Researcher: The target is the phenylacetic acid degradation protein: MRTTDEGATVRLYYLSDGPDGGMAETLMYGSLADAMALAARQEPGVQDGLWIATSNDVIAWRDLVNE

The starting design is an 85-residue minibinder: NNNNEKLKRKIVMLKAKNEEAASRVSDLAEEFARRVEARKLYIVPDGLDFIIHVLVAESVSDDEVYAVLQDVLGSHVDIEIVSFQ

Folding the sequences together gives this model.
Amino acid sequence: MRTTDEGATVRLYYLSDGPDGGMAETLMYGSLADAMALAARQEPGVQDGLWIATSNDVIAWRDLVNE
Amino acid sequence: NNNNEKLKRKIVMLKAKNEEAASRVSDLAEEFARRVEARKLYIVPDGLDFIIHVLVAESVSDDEVYAVLQDVLGSHVDIEIVSFQ
Repeated sequence: MRTTDEGATVRLYYLSDGPDGGMAETLMYGSLADAMALAARQEPGVQDGLWIATSNDVIAWRDLVNE
Repeated sequence: NNNNEKLKRKIVMLKAKNEEAASRVSDLAEEFARRVEARKLYIVPDGLDFIIHVLVAESVSDDEVYAVLQDVLGSHVDIEIVSFQ
């Protein structure tokens, strides 16, 4: 029985709309599906600042869901 | 410079070469941001892995951003992904 390796782990993180930027808040590490589900549950203002980083790309969550 | 200047987002994914280098990345990212005159800097740390966003004036060329990134951070990190908008 083998269950230990999953597909690529992604990071879902939040960039606040601060005047100079700042340190980001990581919401979770997990599968893309789990990250998409968690992002969809956030308030719209938070959703505007959500990003997903994979091993190959960094994508704004709103861009990902809108194609 | 002026409040109406259009800003572009430059995103880089970096891996620090070791723990000592990782301890320097935040300060070096601030120096990088200063040199490209970034209006905003975000740092997303995780161990040796870092994601940096800078918002820079549209007039700042991608070649200049990359050159400064290499000059400031290149000896401490491997640059894995560059996403310049």

What does the site look like?

Modeller: The structures and outcomes here all come from computation rather than measurement. The target offers strands bearing R11, Y13, L15, Y29, W51 and V58, with loops at S16 to M23 and T54 to D57. The binder's second strand makes backbone hydrogen bonds to target D20, G22 and A24. Its first and third strands meet the target's hydrophobic side chains, and its fourth reaches target N56.

Researcher: What does I81M do?

Modeller: Binder I81, on the fourth strand, rests against target N56. The change is predicted to be neutral, so the starting design remains the running best. Methionine also reaches target D57 and V58, but that extra reach apparently adds little.

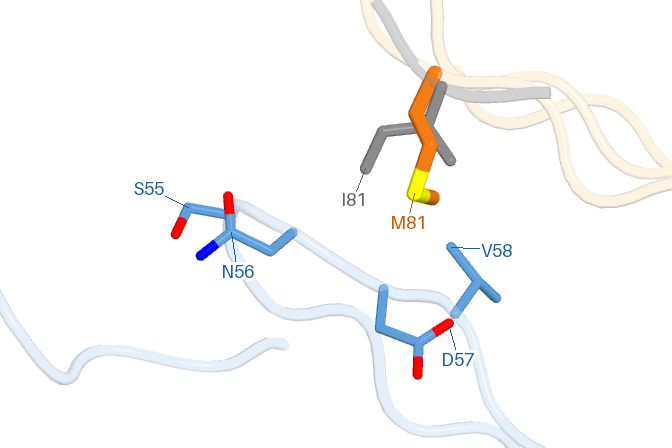
I81M beside target S55, N56, D57 and V58, with the old side chain gray, the new one orange and target residues blue. Throughout, dashed lines are the polar contacts of just the one model drawn; only those that persist from model to model count as bonds in the text.

Researcher: And S83A, on the same strand?

Modeller: Binder S83 has no lasting contact with the target. The mutant is a predicted gain and becomes the running best. Alanine only grazes target D17's distant counterpart, D57. Elsewhere, binder K40 shifts from target G18, P19 and D20 toward D17, while binder Y42 gains a hydrogen bond to target D17 and contact with G22. The benefit may be indirect, since alanine's own contact hardly explains it.

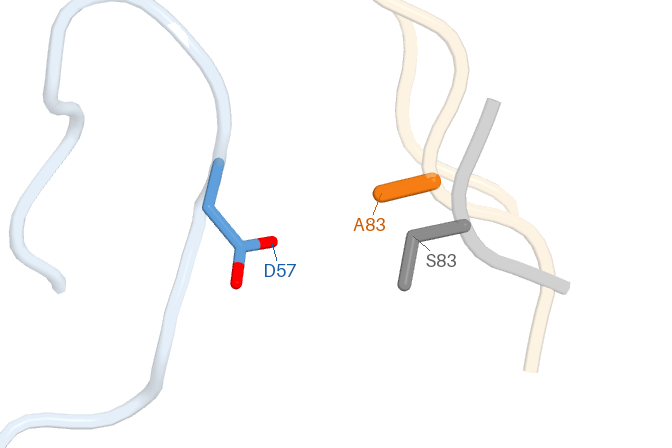
S83A with target D57.

Researcher: What happens with Y42W?

Modeller: Binder Y42, on the second strand, lies against target L15 and G22 and hydrogen-bonds to D17. The mutant is more likely to bind, by the model, so the running best is now Y42W/S83A. Tryptophan covers target L15, G21 and G22 and hydrogen-bonds to the S16 backbone, while binder K40 regains its earlier loop contacts. Glycines leave the backbone exposed, which probably suits a broad, flat ring.

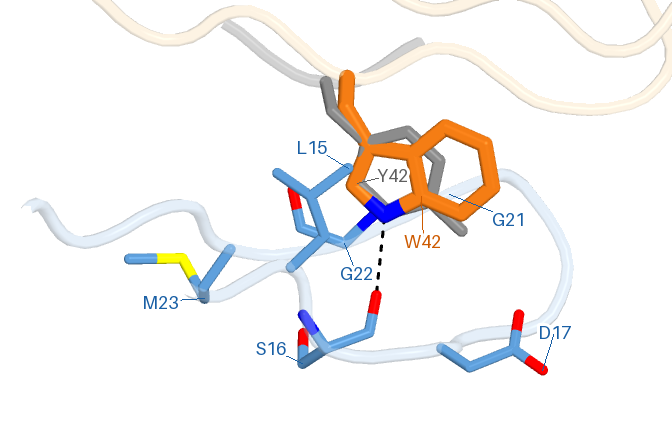
Y42W among target L15, S16, D17, G21, G22 and M23.

Researcher: How about D49E?

Modeller: Binder D49 sits on the third strand without consistently touching the target. The change is predicted to be beneficial and is carried forward, making Y42W/D49E/S83A the running best. Glutamate finds no regular partner either. Binder M13 loses contact with target A53 and V58, and binder D46 no longer leans on target Y29, though their hydrogen bond stays. These contacts do not explain the gain.

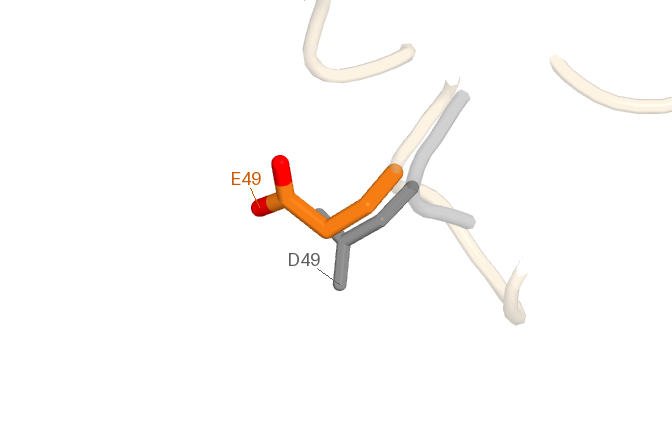
D49E, with no target residue near enough to draw.

Researcher: What does I81L give?

Modeller: Binder I81 now touches target N56 and D57. The model finds the mutant about as likely to bind, and isoleucine stays. Leucine keeps the same neighbours, and binder M13 regains target V58. As with methionine, this position seems indifferent to the exact shape of a medium-sized hydrophobic side chain.

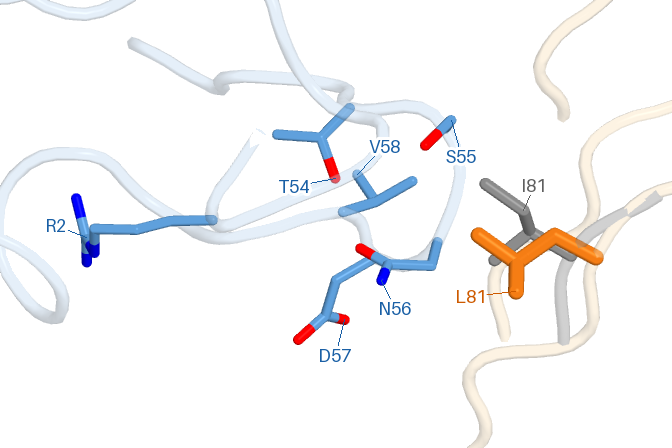
I81L with target R2 and the stretch from T54 to V58.

Researcher: What about the reversal, W42Y?

Modeller: Binder W42 lies over target L15, G21 and G22 and bonds to the S16 backbone. Going back is a large predicted loss, so tryptophan is retained. Tyrosine makes the same set of contacts here, so the partners alone cannot account for the difference. The larger ring may simply cover them more fully.

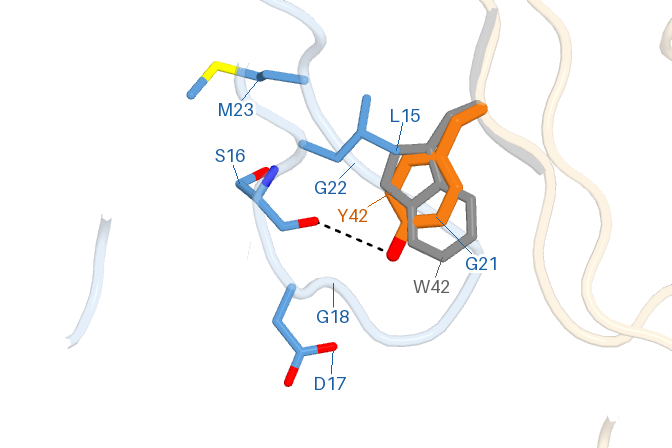
W42Y beside target L15, S16, G21 and G22 and neighbouring loop residues.

Researcher: How does H53F fare?

Modeller: Binder H53, on the third strand, nestles among target Y13, L15 and W51 and hydrogen-bonds to Y13. The change is predicted to be strongly deleterious and is dropped. Phenylalanine touches target L15, W51 and V58 but loses Y13. Binder P45 also loses its backbone hydrogen bond to target R11. New salt bridges from binder D46 and E49 to that arginine do not compensate, nor does a backbone bond from binder L41 to target G22. The site probably favors a ring that can hydrogen-bond to target Y13.

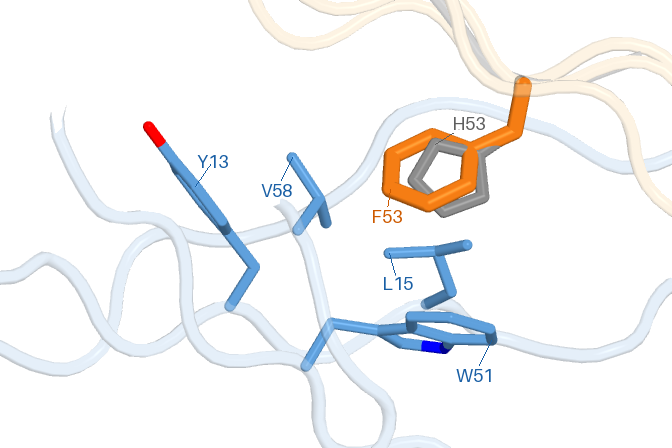
H53F among target Y13, L15, W51 and V58.

Researcher: And V82D?

Modeller: Binder V82, on the fourth strand, has no persistent target partner. This mutant is less likely to bind, by the model, and the running best stands. Aspartate has no partner either. Binder M13, D46 and I51 pick up contacts, while binder P45 loses its bond to target R11. The cause may lie within the binder, because valine suits a strand much better than aspartate does.

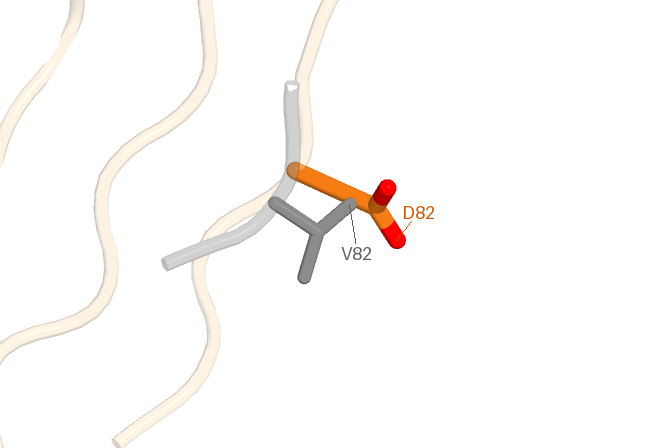
V82D, with no target residue within drawing distance.

Researcher: What is the effect of D46N?

Modeller: Binder D46, on the second strand, hydrogen-bonds to target Y29. The result is a large predicted loss, so aspartate stays. Asparagine keeps that bond and adds close contact with target R11 and Y29, so no missing contact explains it. The negative charge may matter near the positive target R11, even though the running best shows no salt bridge there.

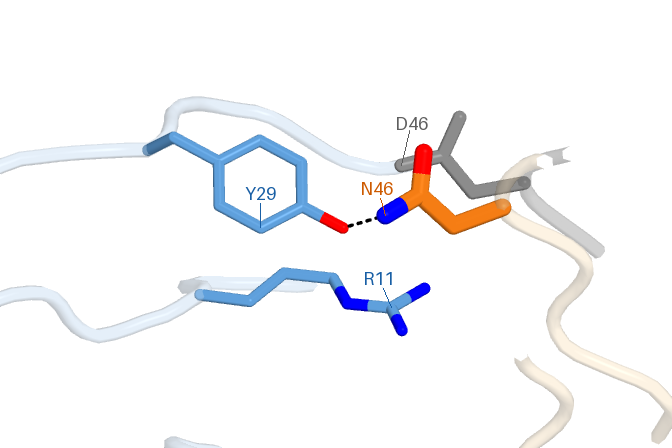
D46N with target R11 and Y29.

Researcher: What about V44L?

Modeller: Binder V44, also on the second strand, sits against target Y13 and A24. Leucine is predicted to be neutral and is not adopted. It keeps those partners and extends to target R11 and E25, while binder P45 loses its bond to R11. The added contact and the lost bond may roughly cancel.

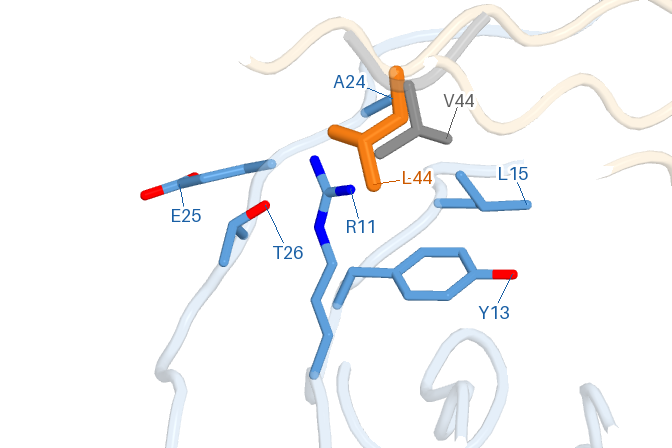
V44L with target R11, Y13, L15, A24, E25 and T26.

Researcher: How does H53W compare with the running best?

Modeller: It replaces the histidine that bonds to target Y13 and touches L15 and W51. By the model, the mutant is far less likely to bind, and histidine is kept. The binder cannot be placed reliably, so there are no new contacts to describe. Tryptophan can donate a hydrogen bond but may be too bulky. Taken with phenylalanine, this suggests a need for a ring that is both compact and polar.

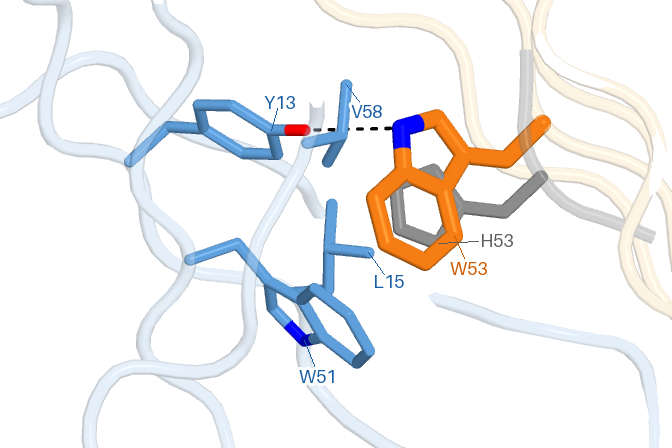
H53W with target Y13, L15, W51 and V58.

Researcher: And W42K?

Modeller: Binder W42 spans target L15, G21 and G22, with a hydrogen bond to the S16 backbone. Lysine is predicted to be strongly deleterious, leaving the running best unchanged. It touches target L15 and G21 and bonds to the G21 backbone, but gives up S16 and G22. Binder K40 loses target D20 and G21, and binder L41 loses its backbone bond to D20. A flexible chain probably supports this loop less well than tryptophan's wide ring.

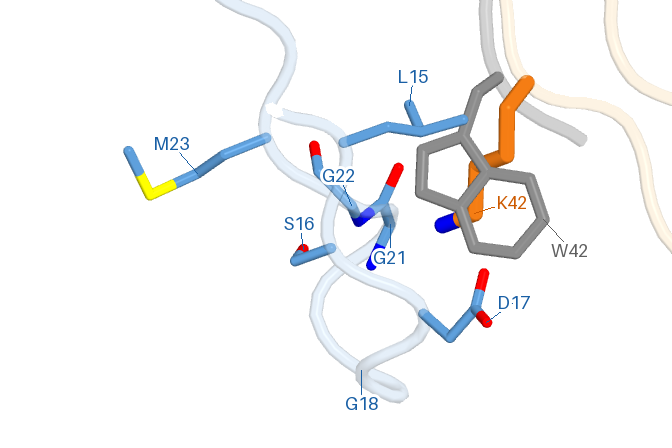
W42K beside target L15, S16, G21 and G22 and nearby loop residues.

Researcher: What does V44F do?

Modeller: Binder V44 contacts target Y13 and A24. A large predicted loss follows, and valine remains. Phenylalanine keeps both partners and adds target L15. The bond from binder P45 to target R11 disappears, but it did with leucine too, so that alone is an unlikely cause. More plausibly, the rigid ring fits poorly in a space that accepts valine or leucine.

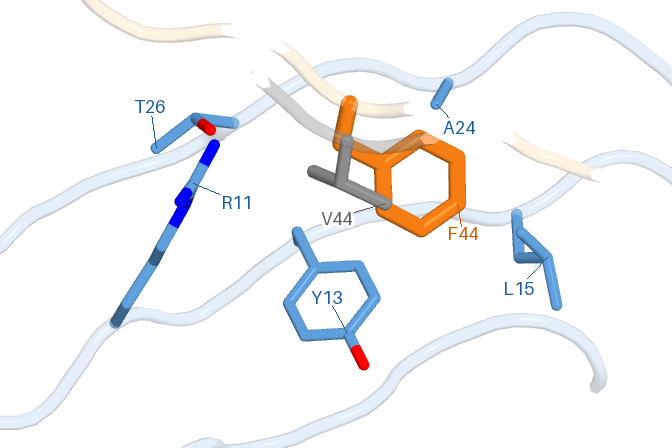
V44F with target R11, Y13, L15, A24 and T26.

Researcher: What about P45G, next door?

Modeller: Binder P45 hydrogen-bonds through its backbone to target R11. There is no clear predicted gain or loss, so proline stays. Glycine only brushes R11. Binder M13 gains target N56, D57 and V58, while binder I81 loses N56. This again suggests that the bond to R11 is dispensable, or can be offset elsewhere.

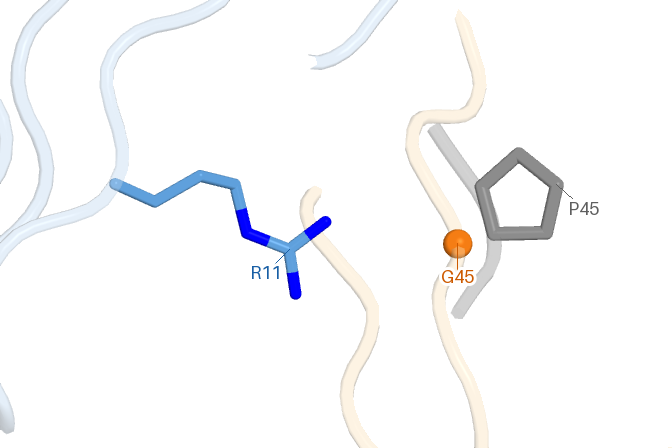
P45G with target R11.

Researcher: How does K40R turn out?

Modeller: Binder K40, on the second strand, forms a salt bridge with target D17, bonds to the G18 backbone and lies along P19, D20 and G21. The mutant is much less likely to bind, by the model, and is set aside. Arginine keeps the other loop contacts and adds a bond to the target P19 backbone, but loses the salt bridge. Its charge is the same, so lysine's geometry probably places that charge better for D17.

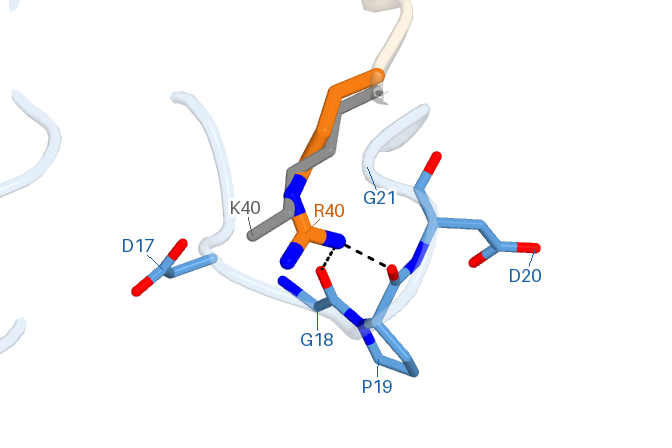
K40R along target D17, G18, P19, D20 and G21.

Researcher: And V54I?

Modeller: Binder V54, on the third strand, makes no sustained contact with the target. The change is predicted to be neutral and is not kept. Isoleucine also stays clear, although binder I51 gains contact with target R11. Both side chains are branched and suit strands, which may explain the tolerance.

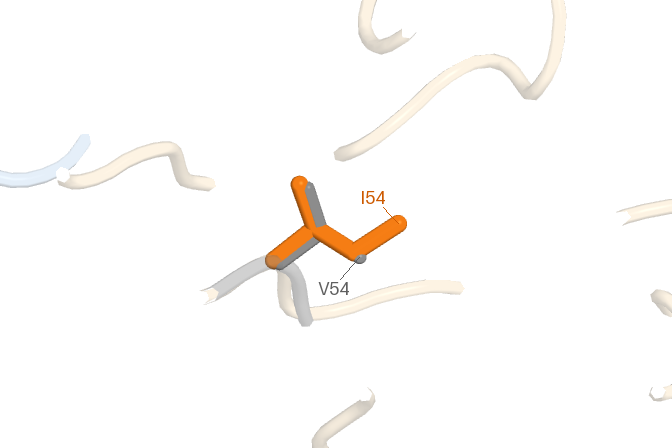
V54I, with no target residue close enough to show.

Researcher: Which design is best overall?

Modeller: Y42W/D49E/S83A, a large predicted gain over the start, with a confidently modelled interface. Its sequence is: NNNNEKLKRKIVMLKAKNEEAASRVSDLAEEFARRVEARKLWIVPDGLEFIIHVLVAESVSDDEVYAVLQDVLGSHVDIEIVAFQ

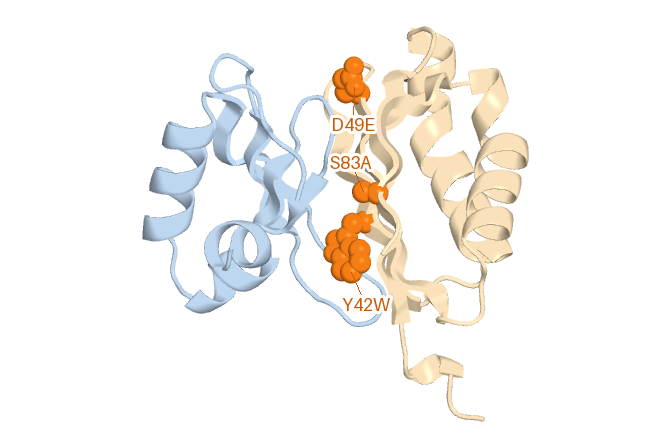
The final complex, with the target pale blue, the binder pale orange and the Y42W/D49E/S83A side chains as orange spheres.

Researcher: So what does this target want from a binder?

Modeller: The predictions favor a binder strand running along the target's S16 to M23 loop, with lysine at 40 to pair with target D17 and tryptophan at 42 to cover target L15, G21 and G22. They favor valine or leucine at binder 44 against target Y13 and A24, aspartate at 46 near target Y29 and R11, and histidine at 53 to hydrogen-bond to target Y13. Binder R9, I11 and I51 add contact around target W51, V58 and Y13, though their preferences are untested, and binder 81 accepts isoleucine, leucine or methionine. Binder E49 and A83 are favored for reasons the contacts leave unclear.

On the binder, the predictions argue against arginine at 40, tyrosine or lysine at 42, phenylalanine at 44, asparagine at 46, larger rings at 53 and aspartate at 82. At this site, they appear to reward the right shape and a well-placed charge or hydrogen bond more than extra contacts.